A nanobody against UDP-glucose 6-dehydrogenase, substitution by substitution

A leucine on a helix, neighboured by a glutamate, small side chains and several lysines, marked the site on this target, UDP-glucose 6-dehydrogenase from Bacteroidota. The binder was a nanobody of 122 residues. Every structure and binding outcome described here came from computation, and none from experiment.

Target sequence, possibly a single domain of the enzyme: MKITIIGTGYVGLVSGTCFAEVGNAVTCVDVNAEKIEKLKKGIIPIYEPGLEAIFLSNVANKNLNFTTELLESVAWR

Starting nanobody: QVQLQESGGGLVQAGGSLRLSCAASGTISYIAEMGWYRQAPGKERELVASIYVSDDTEYADSVKGRFTISRDNAKNTVYLQMNSLKPEDTAVYYCAVKVYRPSYSGERYRYWGQGTQVTVSS

Folding the sequences together gives this model.
Amino acid sequence: MKITIIGTGYVGLVSGTCFAEVGNAVTCVDVNAEKIEKLKKGIIPIYEPGLEAIFLSNVANKNLNFTTELLESVAWR
Amino acid sequence: QVQLQESGGGLVQAGGSLRLSCAASGTISYIAEMGWYRQAPGKERELVASIYVSDDTEYADSVKGRFTISRDNAKNTVYLQMNSLKPEDTAVYYCAVKVYRPSYSGERYRYWGQGTQVTVSS
Repeated sequence: MKITIIGTGYVGLVSGTCFAEVGNAVTCVDVNAEKIEKLKKGIIPIYEPGLEAIFLSNVANKNLNFTTELLESVAWR
Repeated sequence: QVQLQESGGGLVQAGGSLRLSCAASGTISYIAEMGWYRQAPGKERELVASIYVSDDTEYADSVKGRFTISRDNAKNTVYLQMNSLKPEDTAVYYCAVKVYRPSYSGERYRYWGQGTQVTVSS
């Protein structure tokens, strides 16, 4: 299933990572381009023990994606 | 811990090509970035190329257009294809990775390979 999550705060990142881990194609959208670039580099701006490996695996496998463009993310539905 | 094994260095004539490989093992599920650095005698170690978990890449200006970094996720291996080699590329090339510790802090550490010599003769 394809899922678009608006925002890359704590709730958005944890939820997005967990949805990706269970097999969804997830795109997280944020207007903050600097934050999106850091997330693409594997820099996780929140503290959640155990999230790192799940996050990295799902970004590497293209199950978890980041963009500043909402229209692009909707097209992936 | 992450263990890194480099290969592919050697002696090559100017204009030639080499392909470096670096295989990672250990706690590899925590690797956020893999890359290559180089150090010539009497110079500081410098970034050559990096590849992130997203497949985004960065290159030093001096190698853009000549070097290509890539990775094989299934083998946890990063490659550096070096084309149009120049004597100025002569250095020890180091594989490097950034990893999160599988701890509670979210800390990132960089681990280094032992290095492989690349010598470009004119």

Numbering runs sequentially along each chain, without an antibody numbering scheme. In the starting model, the binder's CDR1 loop set Tyr30 against target Glu52 and Ala53. From CDR2, Tyr52 lay against target Lys41, Val53 against Leu56, Val59 and Ala60, and Ser54 against Lys40, while Asp55 and Glu58 formed salt bridges with target Lys62 and Lys41, respectively. From CDR3, Tyr100 reached target Gly42, Ile44, Glu52 and Leu56, and Arg108 rested on target Ile43.

All substitutions were in the binder. Each variant was built from and compared with the best design up to that point, called the reference.

1. With S54R+S105Q in the binder, predicted binding to the target fell sharply. Binder Ser54 had nestled against target Lys40, hydrogen-bonding to its backbone, and had used its own backbone to bond with target Lys62. Binder Ser105, in CDR3, had no consistent contact. The variant could not be placed reliably on the target. A long, positive arginine would plausibly fit badly between lysines, but the two substitutions were not separated.

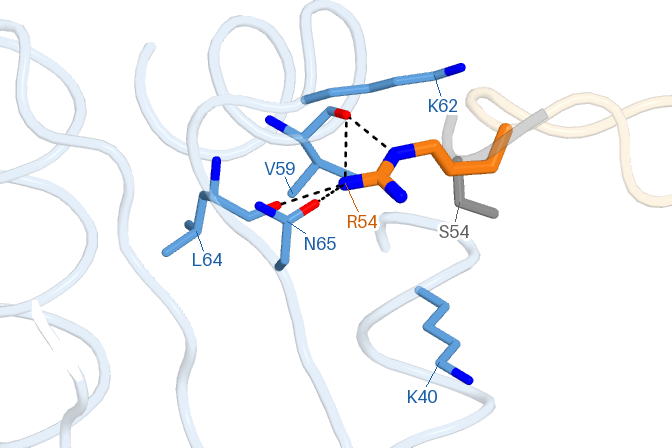
The S54R site with target Lys40, Val59 and Lys62, showing the old side chain in gray, the new one in orange and target residues in blue. The close-ups each come from a single predicted structure, whose polar contacts are dashed; the text follows the consensus of the predictions, so the two can differ.

2. With A32L, the binder was predicted to rank alongside the reference. In CDR1, Ala32 had only grazed target Lys41, Gly42 and Leu56, whereas the leucine sat against Leu56. Binder Tyr30 also gained Leu56, but binder Val53 lost it, and Ser54 lost its bond to target Lys62. These and other exchanges may have cancelled out, and the reference stayed unchanged.

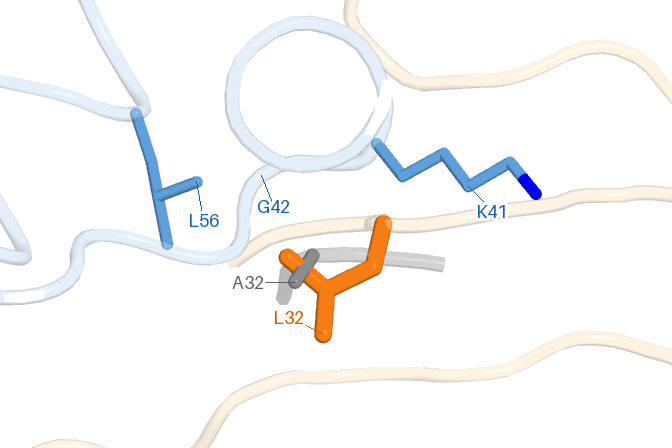
A32L beside target Lys41, Gly42 and Leu56.

3. Carrying Y30D+Y100R, the modelled complex appeared less stable than the reference. Binder Tyr30 had covered target Glu52 and Ala53. Binder Tyr100 had hydrogen-bonded to the backbone of target Gly42 and Ile44 while lying against Ile44, Glu52 and Leu56. No dependable binding arrangement emerged for the variant. Replacing both rings with charged groups probably suited this partly hydrophobic surface poorly, though neither substitution could be blamed individually.

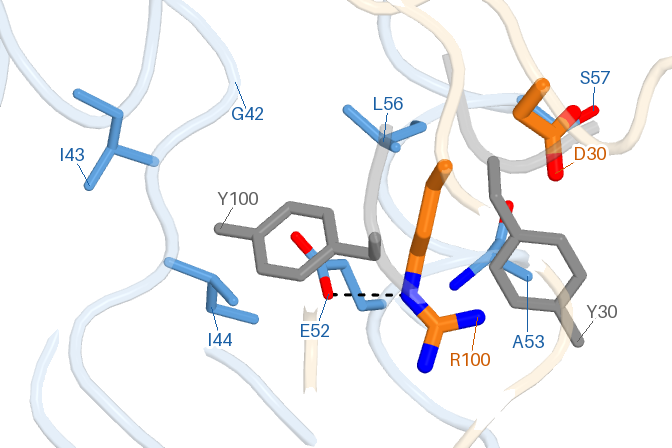
Y30D+Y100R with target Gly42, Ile44, Glu52, Ala53 and Leu56.

4. For the S54D variant, the interface was predicted to bind much worse. The model no longer settled on a position for the binder, so no new contacts could be read. An acid near target Lys40 and Lys62 might seem attractive, but the serine had bonded to the backbone of Lys40. Aspartate is larger and normally cannot donate a side-chain hydrogen bond, which suggested that fit and bonding mattered more here than charge.

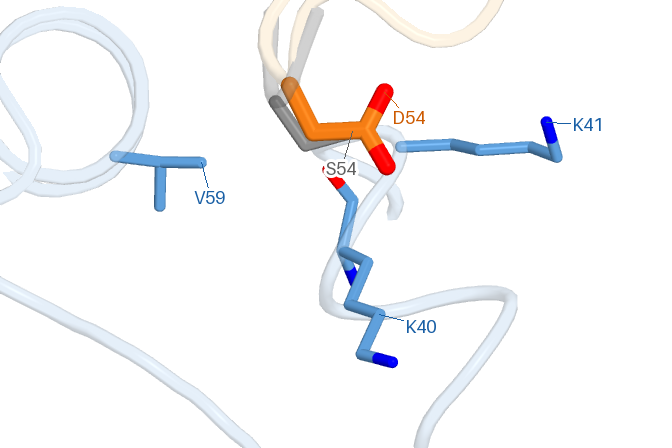
S54D beside target Lys40, Lys41 and Val59.

5. Swapped into the reference, I28S boosted predicted binding. Neither isoleucine nor serine at this CDR1 position kept a lasting contact with the target, although binder Ala32 now rested on target Gly42. The loop may have settled differently, but the contacts offered little explanation. This variant became the reference.

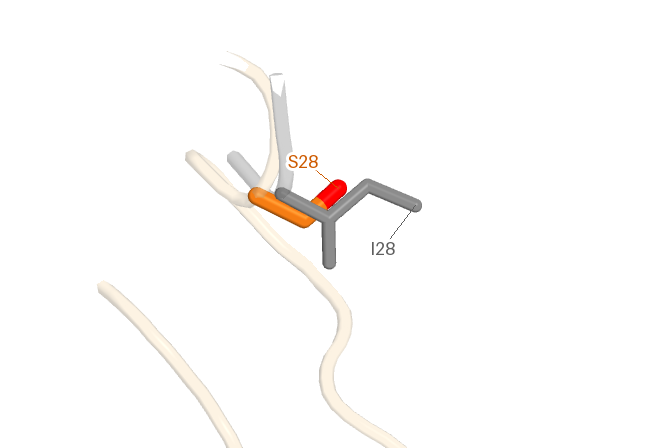
I28S, with no target residue close enough to be drawn.

6. The Y30I substitution hurt predicted binding. Binder Tyr30 had lain across target Glu52 and Ala53, while the isoleucine met Leu56 instead. Hydrogen bonds also disappeared between binder Asn73 and target Asn61, and between binder Tyr100 and the backbone of target Gly42. In this setting, the new hydrophobic contact apparently did not repay the losses.

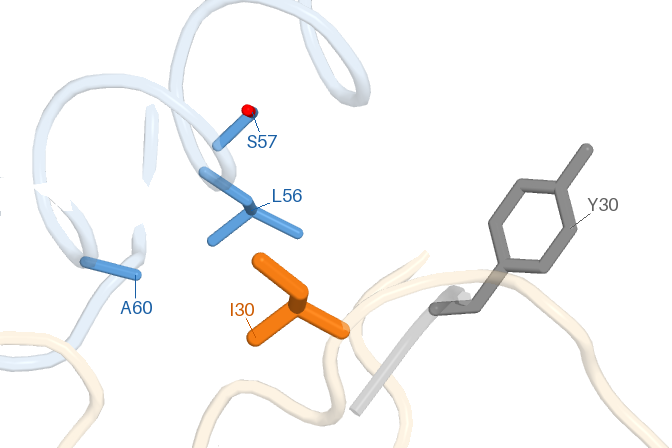
Y30I with target Leu56, Ser57 and Ala60, the old binder laid onto the new pose.

7. With S105T in the binder, predicted binding stayed about level. In the current reference, binder Ser105 hydrogen-bonded to target Glu52. The threonine gave up that bond and only brushed target Tyr47, while binder Tyr104 came to rest against Tyr47. Either the exchange was even or these contacts contributed little, and serine was retained.

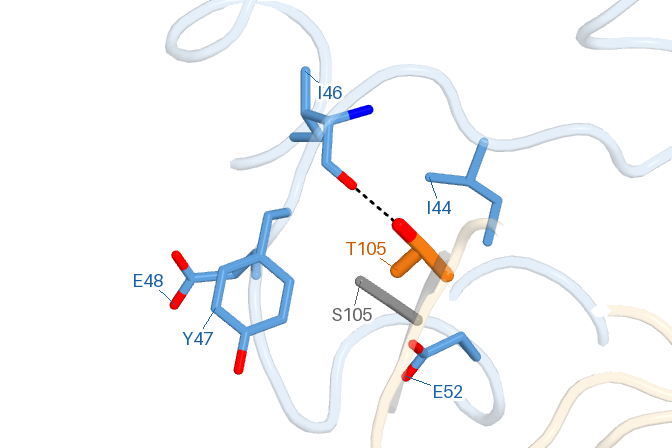
S105T with target Tyr47, Glu48 and Glu52.

8. With Y52W, the binder was predicted to rank far below the reference. Binder Tyr52 had lain against target Lys41, a familiar pairing in which a ring covers the lysine's hydrocarbon stem. Tryptophan can do that too, yet the variant had no trustworthy placement. Its wider ring system may not have fitted, or the tyrosine hydroxyl may have mattered.

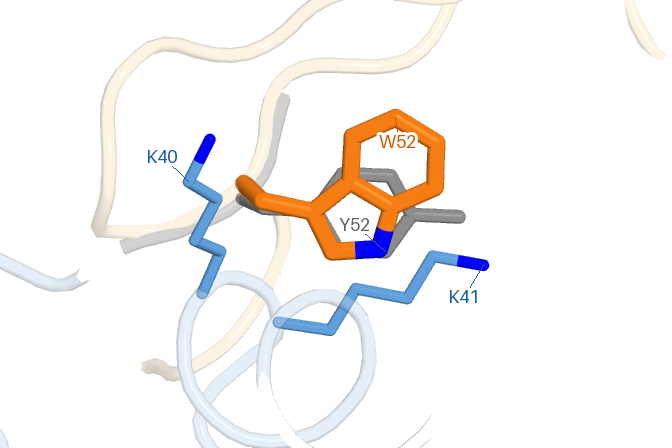
Y52W beside target Lys40 and Lys41.

9. Carrying A32V, the modelled complex appeared more stable than the reference. Binder Ala32 had touched target Gly42, whereas the valine engaged Leu56. Binder Tyr30 moved from target Glu52 to Leu56, binder Asp56 gained target Lys40, and binder Tyr100 gained target Ala53 while losing its bonds to the Gly42 and Ile44 backbone. Closer hydrophobic packing around Leu56 seemed to outweigh those losses. Leucine had also reached Leu56 without benefit, so valine's compact shape may have mattered, although that earlier variant lacked I28S. A32V was carried forward.

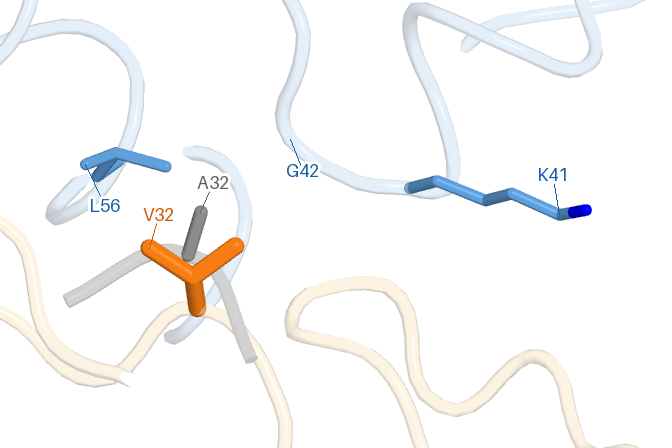
A32V beside target Lys41, Gly42 and Leu56.

10. For the Y100N variant, the interface was predicted to bind worse. Binder Tyr100 had spanned target Glu52, Ala53 and Leu56. Asparagine stayed against Glu52 and hydrogen-bonded to it and to the Gly42 backbone, but left Ala53 and Leu56. Binder Arg108, which by now had a salt bridge to target Glu52, lost it. New hydrogen bonds and small contacts elsewhere apparently could not replace the ring's broad coverage and that charge pair.

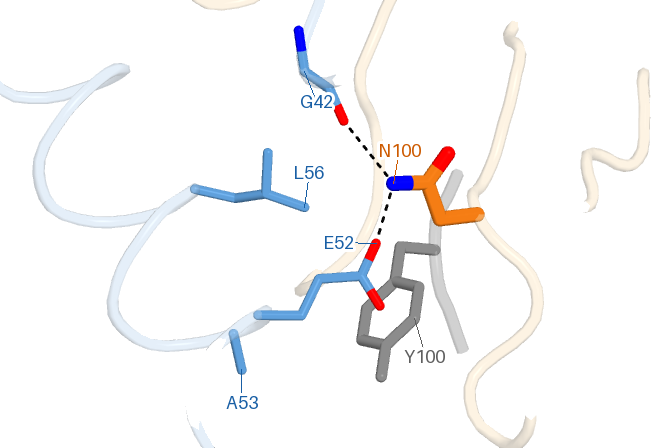
Y100N with target Gly42, Glu52, Ala53 and Leu56.

11. Introduced into the reference, V53H+D56E severely impaired predicted binding. Binder Val53 had occupied the hydrophobic patch of target Leu56, Val59 and Ala60, and binder Asp56 had leaned on target Lys40. The variant's position on the target was left uncertain. A larger, polar histidine seemed a poor match for that patch, but the longer acid could also have contributed.

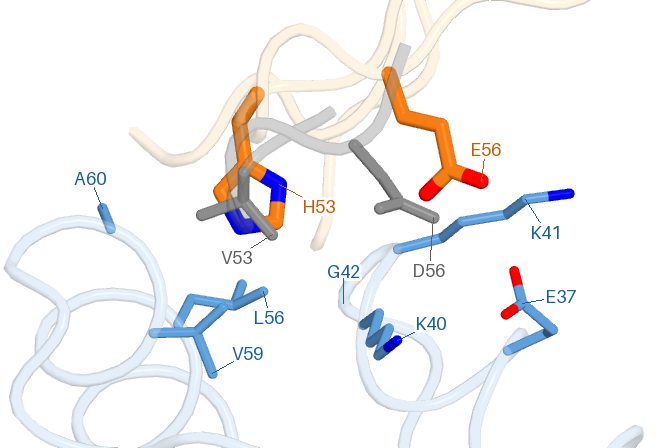
V53H+D56E with target Glu37, Lys40, Leu56, Val59 and Ala60.

12. The Y30I+E107R pair helped predicted binding. Binder Tyr30 had contacted target Ala53 and Leu56, and the isoleucine contacted Leu56 and Ser57. Position 107, in CDR3, made no persistent contact as glutamate or arginine. Binder Val53 lost target Leu56, and binder Asn73 lost its bond to target Asn61. Y30I alone had been unfavorable before Val32 arrived, so the gain could have reflected its new neighbor, the charge reversal at 107, or both. Both substitutions entered the reference.

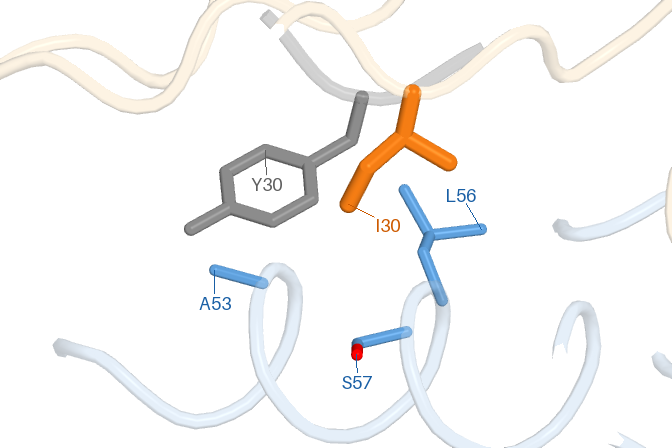
The Y30I site with target Ala53, Leu56 and Ser57.

13. With Y100N in this updated binder, predicted binding went down. The asparagine kept only target Leu56 from the tyrosine's span of Glu52, Ala53 and Leu56. Binder Ser54 also exchanged its bond to target Lys62 for a backbone-to-backbone bond with Lys40. Asparagine had made different contacts in variant 10, but it covered less of the helix both times, pointing to the ring's breadth as the useful feature.

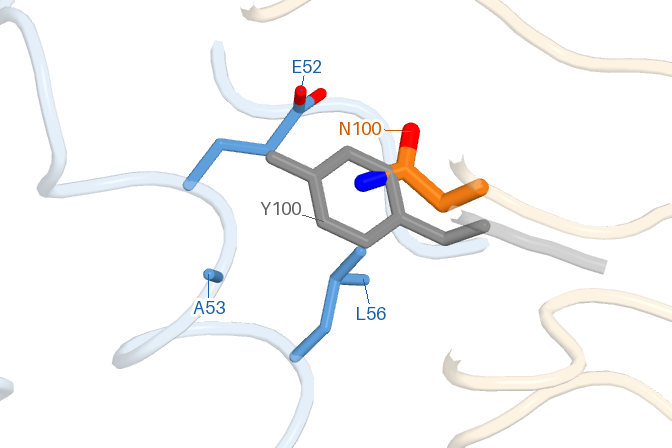
Y100N with target Glu52, Ala53 and Leu56.

14. With R108Y, the binder was predicted to rank below the reference. Binder Arg108 had combined a hydrogen bond to the backbone of target Gly42 with a salt bridge to Glu52. Tyrosine hydrogen-bonded to the same partners and lay against Glu52, but carried no charge. Since the partners were preserved, the missing charge pairing was the likeliest cause.

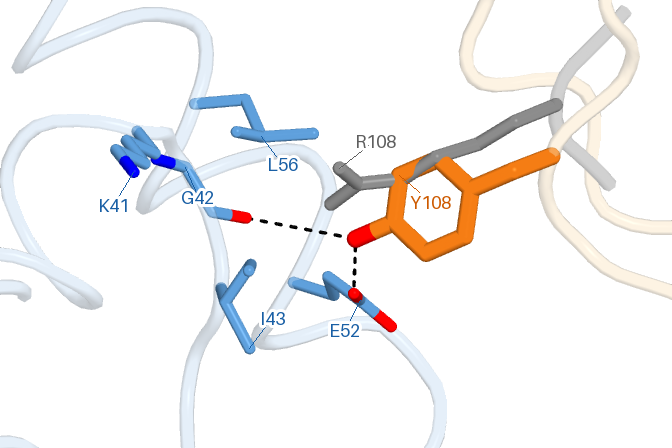
R108Y with target Gly42, Ile43 and Glu52.

15. Carrying S54D+R108N, the modelled complex appeared far less stable than the reference. The substitutions removed the binder serine bonded to the target Lys40 backbone and the binder arginine linking target Gly42 and Glu52, and no credible arrangement remained. S54D alone had caused a similarly large predicted drop in variant 4, so it may have sufficed here, leaving the share of R108N unknown.

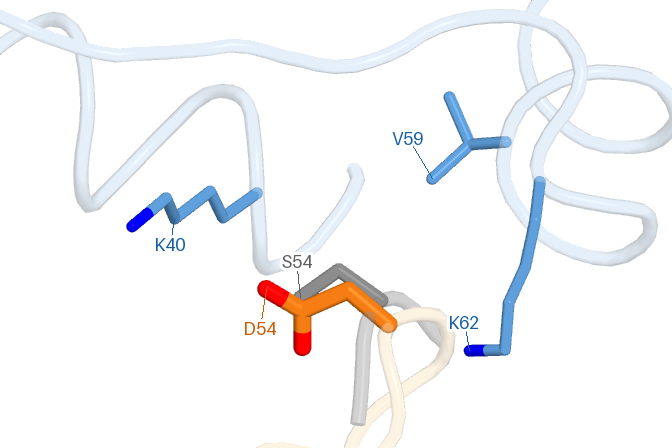
The S54D site with target Lys40, Val59 and Lys62.

16. For the D56S+E58D variant, the interface was predicted to bind about the same. Serine at binder position 56 leaned on target Lys40 as the aspartate had, and the shorter acid at 58 preserved the salt bridge to target Lys41. This part of CDR2 seemed tolerant of substitutions that kept its contacts. The pair was not carried forward.

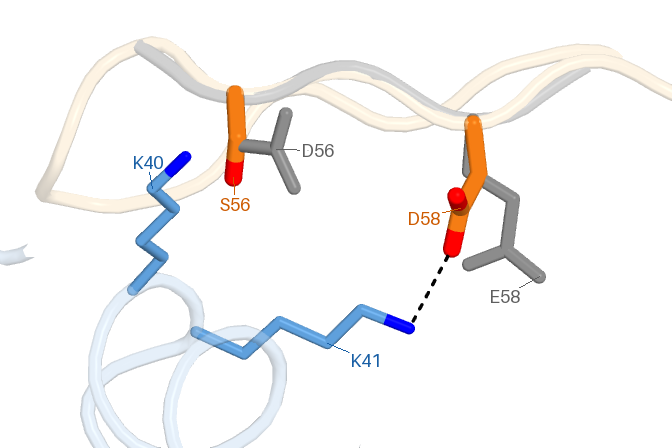
D56S+E58D beside target Lys40 and Lys41.

17. Placed in the reference, V53W greatly impaired predicted binding. Binder Val53 had fitted against target Val59 and Ala60, and with tryptophan the model found no convincing way to seat the binder. Hydrophobic character alone was evidently insufficient. Together with the histidine in variant 11, this suggested that the patch had little room for a ring.

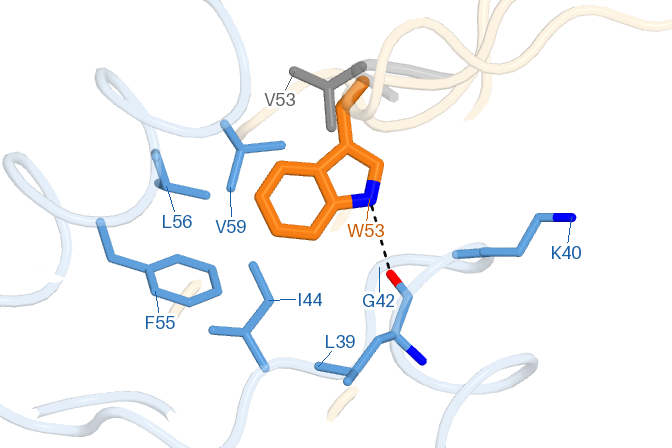
V53W with target Lys40, Phe55, Leu56 and Val59.

The best design overall was variant 12, which carried I28S+Y30I+A32V+E107R relative to the start. Its predicted binding was far better than that of the starting nanobody, although the modelled interface was only moderately confident.

Final nanobody: QVQLQESGGGLVQAGGSLRLSCAASGTSSIIVEMGWYRQAPGKERELVASIYVSDDTEYADSVKGRFTISRDNAKNTVYLQMNSLKPEDTAVYYCAVKVYRPSYSGRRYRYWGQGTQVTVSS

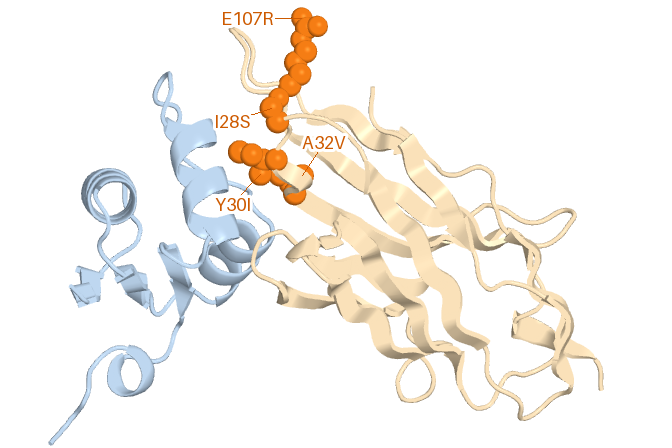
The whole final complex, with the target in pale blue, the binder in pale orange and the side chains that differ from the start as orange spheres.

On this target, the predictions favored hydrophobic cover around Leu56, supplied by binder Val32, Ile30 and the broad ring of Tyr100, which also spanned target Glu52 and Ala53. Isoleucine at 30 was favored only in the company of Val32 and Arg107. Ser28 and Arg107 belonged to the best design without steadily touching the target, so their roles remained unclear.

In CDR2, the predictions favored a close fit: a compact hydrophobic residue at 53 against target Val59 and Ala60, serine at 54 against the target Lys40 backbone, and tyrosine at 52 against target Lys41. The charge pairs were binder Arg108 with target Glu52, an acid of either length at binder 58 with target Lys41, and binder Asp55, never varied, with target Lys62. Binder positions 56 and 105 tolerated the modest substitutions tried. The predictions argued against tryptophan at 52 or 53, larger charged side chains at 54, a small polar residue in place of Tyr100, and giving up the positive charge at 108.